# Designing a minibinder for an ISLre2 family transposase

The target is an ISLre2 family transposase from Ligilactobacillus salivarius, possibly a single domain of it.

Target sequence: MIDQMERKLVNLAFSSKTNIEFEEKMTEIIYQEISKVVSRVFEEIDNQLVTNTKAKGYEIERRDNRIIQFLFGDVEFSRRLYKKGKSSLYALDDYLGFEARVRYSQQ

Starting binder: DDDDIKDRYLVLLLEFGRDVILDMIDYFKKEGVSKGFQKMVLEVILKAFESLVDEMGSDDEEVQKALNKMRDVFDDFVNQ

Predicted complex (target, then binder):
């Protein structure tokens, strides 16, 4: 993963491209990798929230995907939907402060 | 309890990012990549992590310390 990014960047450094194409492609390579790492971190935070969320009386119903747009790109991640009676909750979204159907991270 | 999970994972992400920067500097030097290109890469990475910390809204002391350690790697690179 890191090795793949490094190889792509080395190949880019030695390719014959215009300066604008270098910067755009370099940024794309880096941002894609950062977005993947952030996605995995969000999913791990979601994993860490299970015990306390269940302790509040919620039960896991399913997993749903969400996309949050950052300056470095879209981060797509999977997290748990919980139910407690008539209430529903995405514990990760509530914990991180992501509003329903907002694609931007909270400023 | 859950209060510091976000900040703990932000610290781990920033420590990972710093390690990535150090590894890339070593790898790029071995491959003969110019210092100018290395600087551009490090700037993009650093700005991405600064943006992440800002957008996640963390004031945590350990998060800020980890971010500053990443900045130090960049500053050391630029001043060599």
């Amino acid at each position: 993963m890191i090795d793949q990014m490094e190889r792509k960047l080395v190949n880019l450094a030695f390719s014959s491209k215009t300066n604008i194409e270098f910067e755009e492609k370099m940024t794309e390579i880096i941002y894609q990798e950062i977005s993947k790492v952030v996605s995995r971190v969000f999913e791990e935070i979601d994993n860490q929230l299970v015990t306390n969320t269940k302790a509040k009386g919620y039960e896991i119903e399913r997993r749903d995907n969400r996309i949050i747009q950052f300056l470095f790109g879209d981060v797509e991640f999977s997290r748990r939907l919980y139910k407690k009676g008539k209430s529903s909750l995405y514990a990760l979204d509530d914990y991180l402060g992501f509003e329903a159907r907002v694609r931007y991270s909270q400023q | 309890d859950d209060d510091d999970i976000k900040d703990r994972y932000l610290v781990l992400l920033l420590e990972f990012g710093r390690d990535v920067i150090l590894d890339m500097i070593d790898y790029f030097k071995k491959e003969g990549v110019s210092k100018g290109f290395q600087k551009m890469v490090l700037e993009v990475i650093l700005k991405a992590f600064e943006s992440l910390v800002d957008e996640m809204g963390s004031d945590d002391e350990e998060v800020q310390k980890a971010l500053n350690k990443m900045r130090d790697v960049f500053d050391d690179f630029v001043n060599q």

All structures and outcomes here are computed predictions, not laboratory measurements.

## Trial 1

Problem: Binder F37, in helix 2, touches target L9, A13 and M26. What does F to K at position 37 do?

Solution: It is expected to hurt badly, and the binder cannot be placed reliably. This particular design may depend on the ring's hydrophobic contacts.

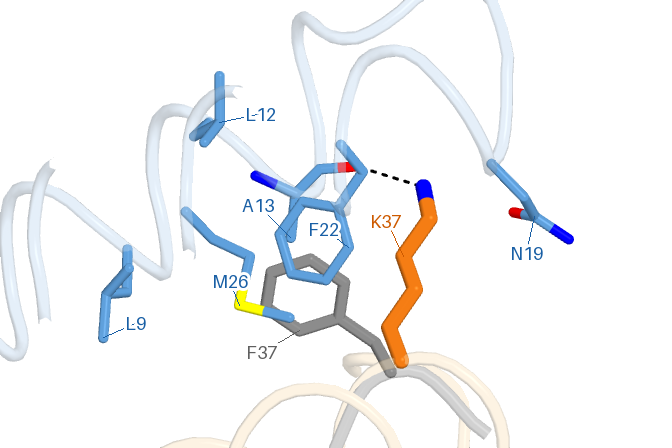
F to K at position 37 near target L9, A13 and M26, with the old side chain gray, the new orange and the target blue. Throughout, dashed lines are the polar contacts of just the one model drawn; the discussion ignores those that don't recur across predictions.

## Trial 2

Problem: Binder Y27 touches target E6 and V10, while L52 meets target V38, F70 and F72. What about Y to D at position 27 with L to G at position 52?

Solution: The pair underperforms severely in silico, leaving the pose uncertain. Aspartate may repel target E6, and glycine gives up a hydrophobic anchor.

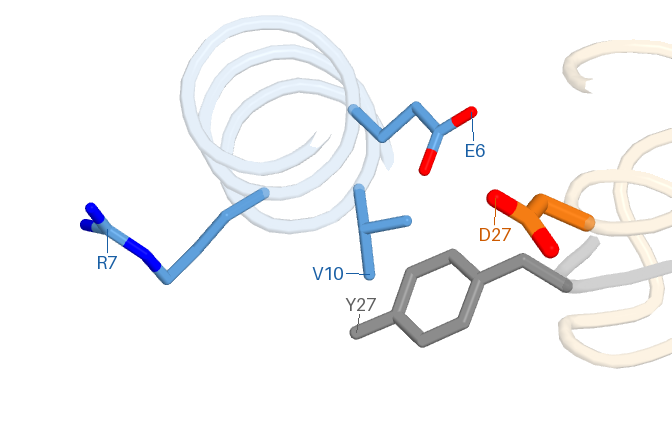
Y to D at position 27 near target E6, R7 and V10.

## Trial 3

Problem: In helix 1, binder Y9 lies along target V41, E44, I45 and Q48, and E31 touches target V10. How do Y to I at position 9 and E to A at position 31 fare?

Solution: They are predicted to be very harmful, and no dependable pose emerges. Both smaller side chains probably cover less of the target.

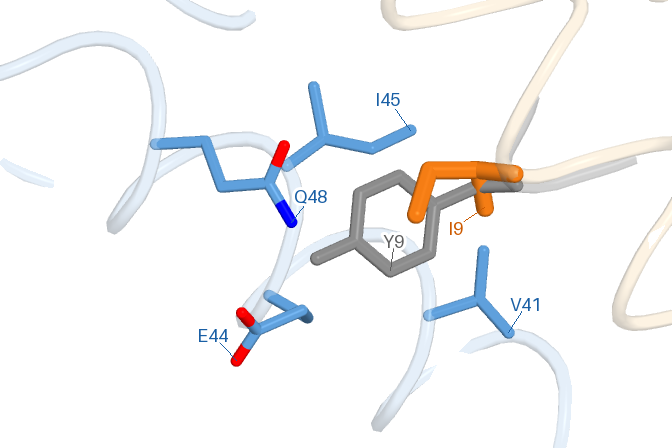
Y to I at position 9 near target V41, E44, I45 and Q48.

## Trial 4

Problem: Binder F28 rests against target L9 and V10. What follows from F to V at position 28?

Solution: The variant underperforms in silico. Valine keeps no consistent target contact, probably because it is too short.

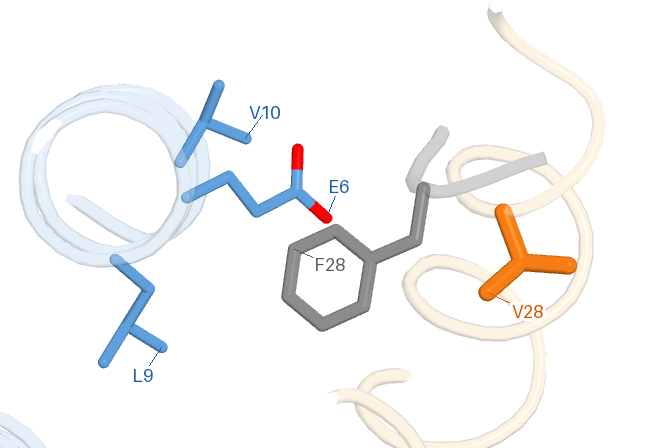
F to V at position 28 near target L9 and V10.

## Trial 5

Problem: Binder V44, in helix 2, touches target T27, I30 and Y31. What about V to T at position 44?

Solution: This is expected to help and becomes the best design so far. Threonine meets target M26, I30 and Y31. Nearby, binder V41 gains target F22 and binder F37 leaves target L9, so slight repacking may explain the benefit.

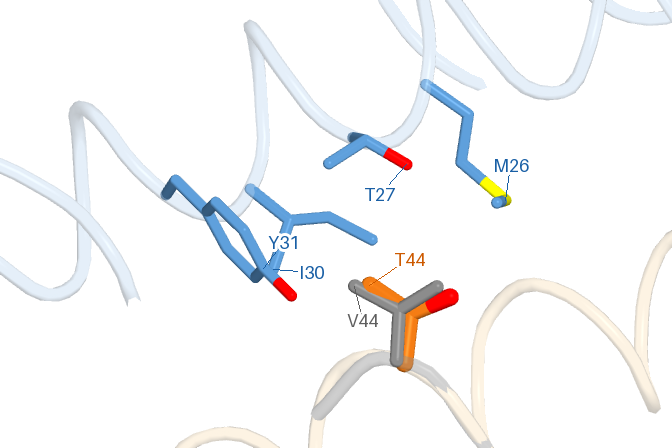
V to T at position 44 near target M26, T27, I30 and Y31.

## Trial 6

Problem: Binder I5 touches target I45, Q48 and Y95, and M24 touches target E6 and L9. What do I to L at position 5 and M to L at position 24 do?

Solution: They are predicted to be harmless, without improving anything, and are not kept. Binder L5 adds target L49 while binder L24 loses target L9, plausibly an even trade.

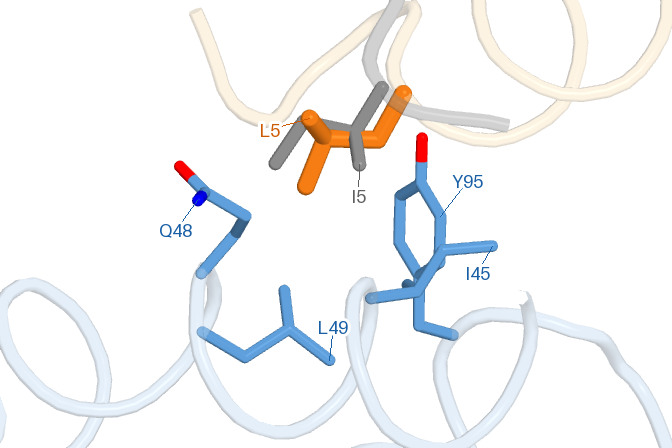
I to L at position 5 near target I45, Q48, L49 and Y95.

## Trial 7

Problem: Binder V20 touches target I2, and Y27 covers target E6 and V10. How do V to I at position 20 and Y to H at position 27 fare?

Solution: Together they are expected to hurt. Isoleucine retains its contact, but histidine loses target V10, suggesting that the larger ring fits better.

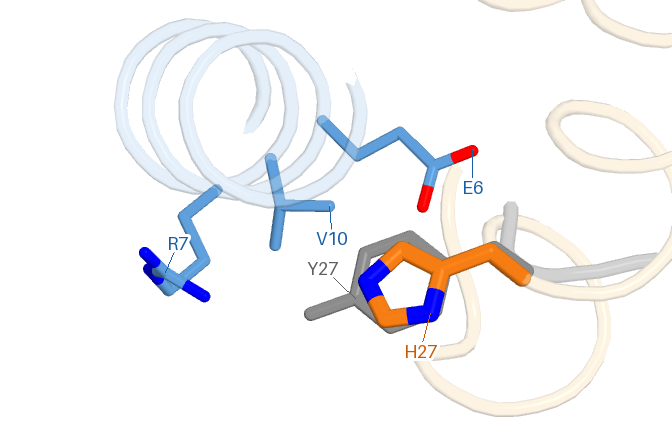
Y to H at position 27 near target E6, R7 and V10.

## Trial 8

Problem: Binder M24 touches target E6 and L9, while E55 touches target F70 and hydrogen-bonds to target S105. What about M to L at position 24 with E to R at position 55?

Solution: The pair strongly outperforms the best design so far in silico and replaces it. Leucine keeps only target E6. Arginine lies against target F70 and hydrogen-bonds to the target's Q69 backbone, while binder M56 gains target F98. Arginine is the likelier contributor, given trial 6, but is not tested alone.

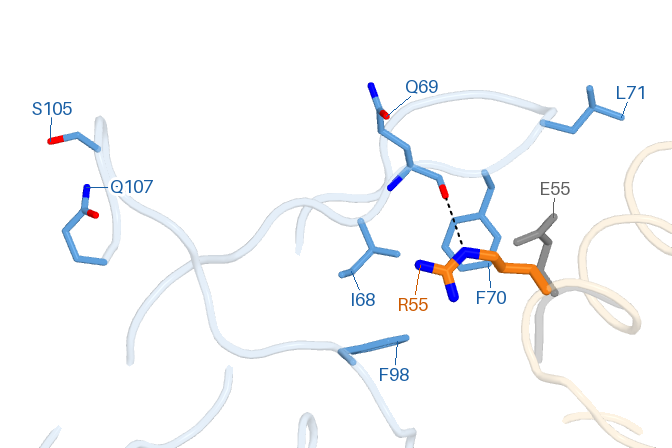
E to R at position 55 near target Q69, F70 and S105.

## Trial 9

Problem: Binder D4 grazes target Y95, and F37 now touches target A13, N19 and F22. What do D to K at position 4 and F to K at position 37 do?

Solution: They are predicted to be helpful, and both carry forward. Binder K4 still only grazes the target. Binder K37 touches target A13 and F22 and hydrogen-bonds to the A13 backbone. Position 37 has more polar surroundings than in trial 1, which may suit lysine, though K4 could also contribute.

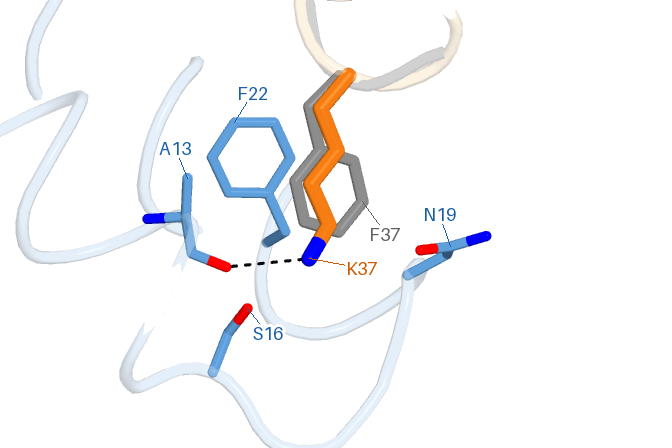
F to K at position 37 near target A13, N19 and F22.

## Trial 10

Problem: Binder D23 sits near the like-charged target E6, and K37 bonds to the target's A13 backbone. What about D to E at position 23 with K to R at position 37?

Solution: Little difference is predicted, and neither stays. Glutamate preserves the charge clash. Arginine adds hydrogen bonds to target S16, T18 and N19, perhaps merely replacing bonds to water.

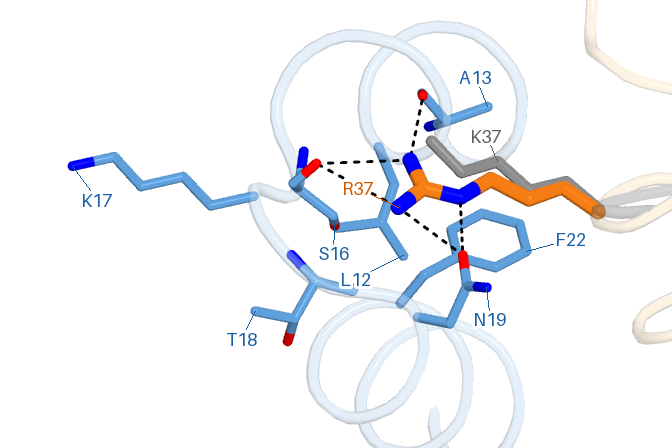
K to R at position 37 near target A13, S16, T18 and N19.

## Trial 11

Problem: Binder D3, in a loop, brushes target Y95, and F28 touches target L9 and V10. How do D to E at position 3 and F to M at position 28 fare?

Solution: The variant performs comparably in silico and is set aside. Glutamate still brushes target Y95, and methionine only skims target V10. Binder L24 picks up target L9, possibly compensating.

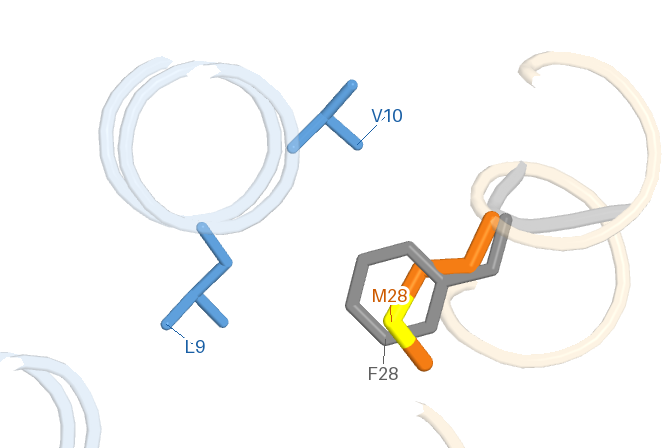
F to M at position 28 near target L9 and V10.

## Trial 12

Problem: Binder V33, between the helices, touches target V10, A13 and F14, and K37 meets target A13 and F22. What about V to G at position 33 with K to R at position 37?

Solution: These are expected to hurt greatly. Arginine again makes extra hydrogen bonds, but glycine has no lasting contact. Since trial 10 tolerates arginine, losing valine is the likelier cause.

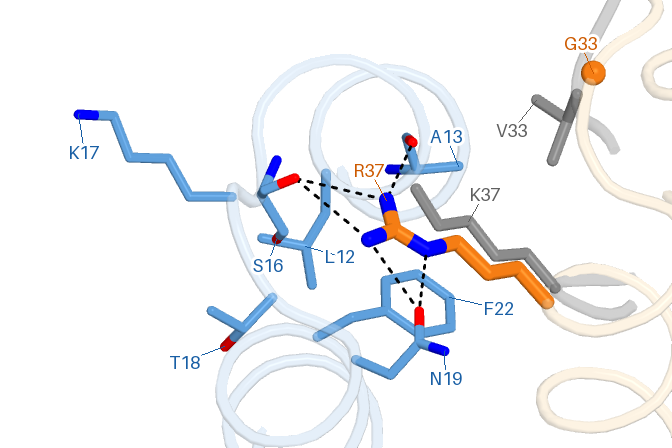
K to R at position 37, made with V to G at position 33, near target A13, S16 and N19.

## Trial 13

Problem: Binder A48 touches target F72, and L52 meets target V38, F70 and F72. What do A to G at position 48 and L to I at position 52 do?

Solution: The pair is predicted to be harmful. Glycine only skims the target and may loosen helix 2, while isoleucine misses target F70.

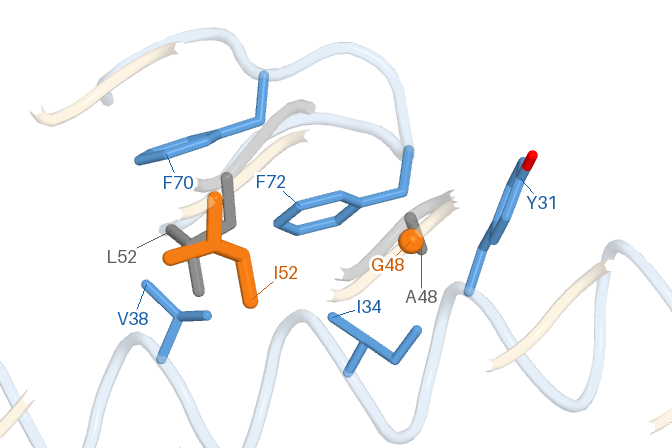
L to I at position 52 and A to G at position 48 near target V38, F70 and F72.

## Trial 14

Problem: Binder D3 brushes target Y95, and V41 sits against target F22, M26 and I30. What about D to V at position 3 with V to Y at position 41?

Solution: The variant underperforms heavily in silico. Binder V3 makes a backbone hydrogen bond with target Y95, and tyrosine adds one to target L9. Binder T44 loses target M26, however, so the bulky ring may disturb neighboring packing.

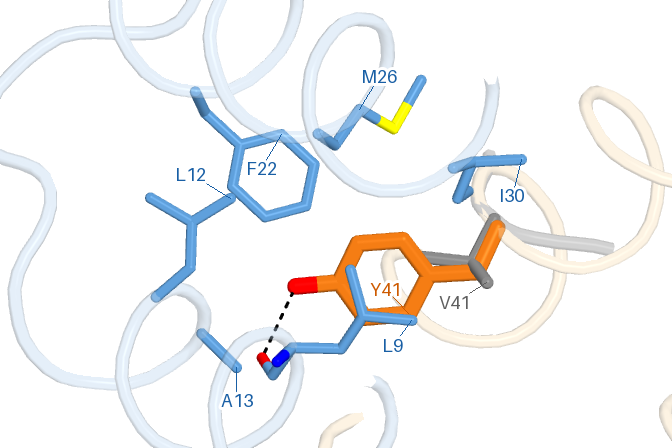
V to Y at position 41 near target L9, F22, M26 and I30.

## Trial 15

Problem: Binder K6 touches target Y95 and L96, and F16 touches target I2 and V37. How do K to R at position 6 and F to M at position 16 fare?

Solution: They are expected to hurt substantially. The binder adopts another pose, with arginine by target E6 and methionine by target T27 and I30. These contacts do not reveal which change is responsible.

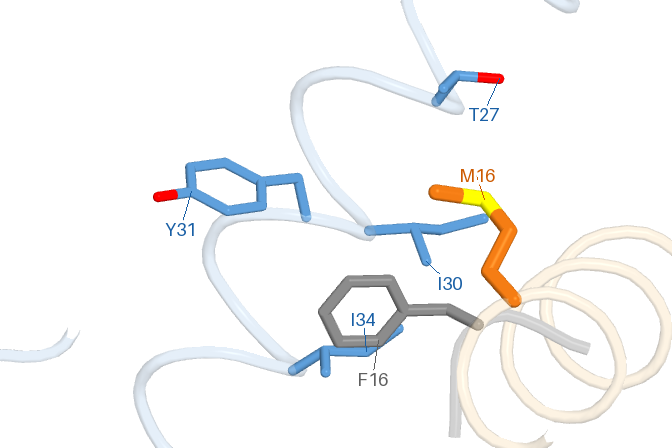
F to M at position 16 near target T27 and I30, with the old binder laid onto the new pose.

## Trial 16

Problem: Binder Y9 lies along target V41, E44, I45 and Q48, and M56 meets target F42, F70, L96 and F98. What about Y to F at position 9 with M to A at position 56?

Solution: The combination is predicted to be very harmful. Phenylalanine keeps tyrosine's contacts, whereas alanine loses methionine's, so an unfilled hydrophobic pocket probably explains it.

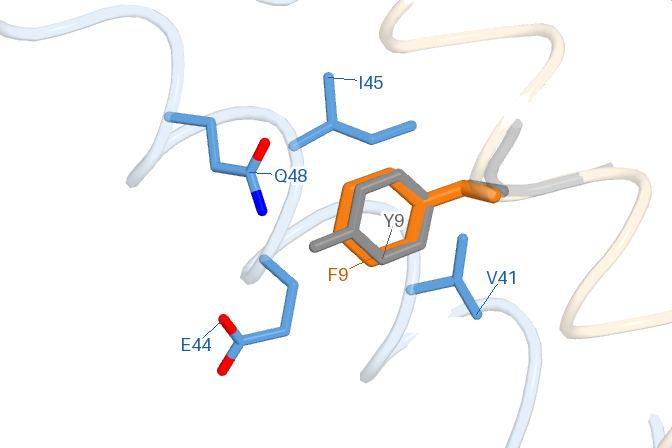
Y to F at position 9 near target V41, E44, I45 and Q48.

## Trial 17

Problem: Binder D3 brushes target Y95, and R55 rests against target F70. What do D to E at position 3 and R to E at position 55 do?

Solution: In silico, the pair underperforms by a wide margin. The pose shifts, and neither glutamate holds a contact. With E3 tolerated in trial 11, suspicion falls on losing arginine.

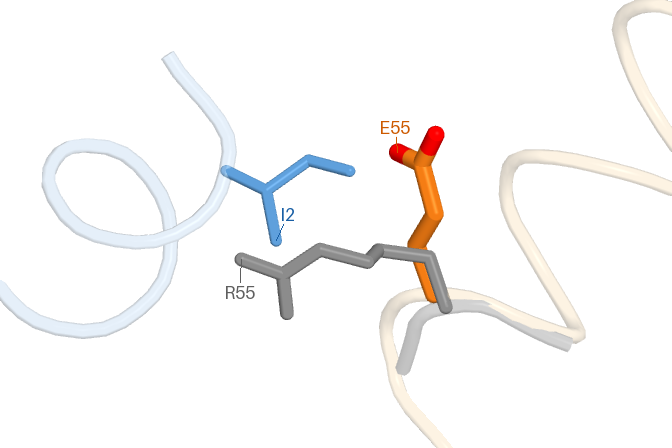
R to E at position 55 with target I2, the old binder laid onto the new pose.

## Trial 18

Problem: Binder L24 touches target E6, and E31 touches target V10. What about L to K at position 24 with E to I at position 31?

Solution: They are expected to hurt. Lysine forms a salt bridge with target E6, and isoleucine adds target F14. Binder F16 and V33 lose target V37 and V10 respectively, which may outweigh those gains.

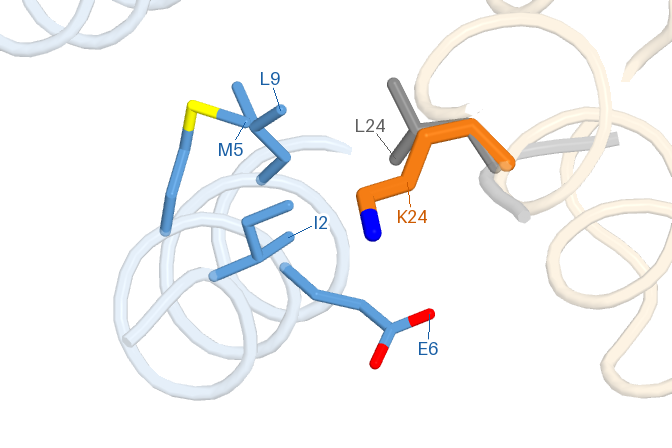
L to K at position 24 near target E6 and L9.

## Trial 19

Problem: Binder L24 touches target E6, and M56 nestles among target F42, F70, L96 and F98. How do L to R at position 24 and M to D at position 56 fare?

Solution: They are predicted to be severely harmful, leaving no reliable pose. Burying aspartate among hydrophobic residues is probably costly, though arginine may share the blame.

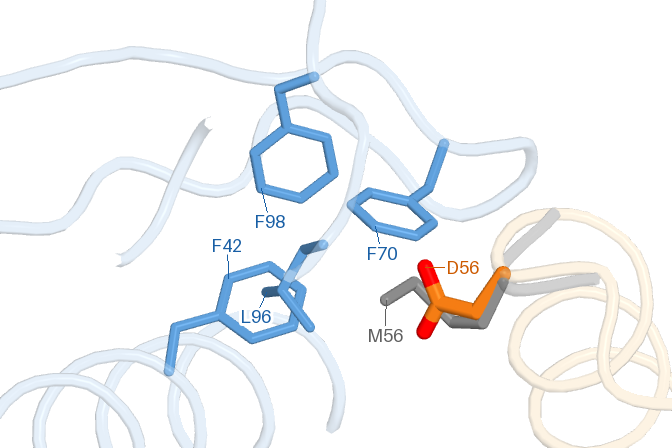
M to D at position 56 near target F42, F70, L96 and F98, with the variant laid onto the earlier pose.

## What this target wants

The best design comes from trial 9 and carries K4, L24, K37, T44 and R55. It far outperforms the start in silico, with a confidently predicted interface.

Final binder: DDDKIKDRYLVLLLEFGRDVILDLIDYFKKEGVSKGKQKMVLETILKAFESLVDRMGSDDEEVQKALNKMRDVFDDFVNQ

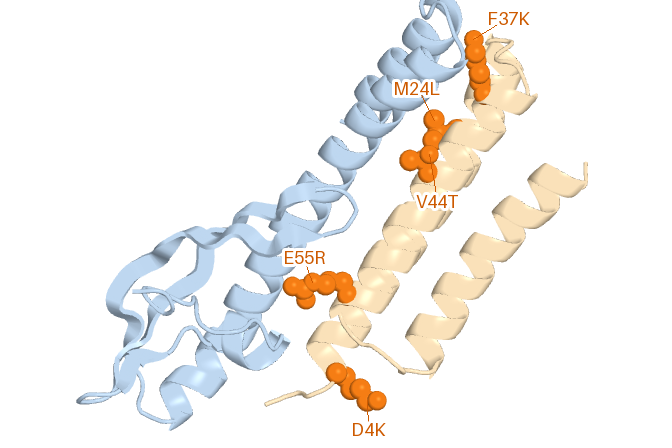
The final complex, with the target pale blue, the binder pale orange and changed side chains as orange spheres.

The predictions favor a broad, mostly hydrophobic interface, although paired changes leave individual contributions uncertain. On binder helix 1, they favor aromatics at positions 9, 16 and 27, and phenylalanine or methionine at 28. In the loop, binder V33 covers target V10, A13 and F14.

On helix 2, they favor compact side chains at 41 and 44, with L52 and M56 filling the hydrophobic surface around target F70 and R55 alongside. Lysine or arginine suits binder position 37, but lysine is favored only with the other retained changes present.

The predictions argue against shrinking hydrophobic anchors, putting acids at binder positions 27, 55 or 56, and crowding position 41. Extra hydrogen bonds or a salt bridge do not reliably improve the predicted outcome, especially when nearby packing is lost.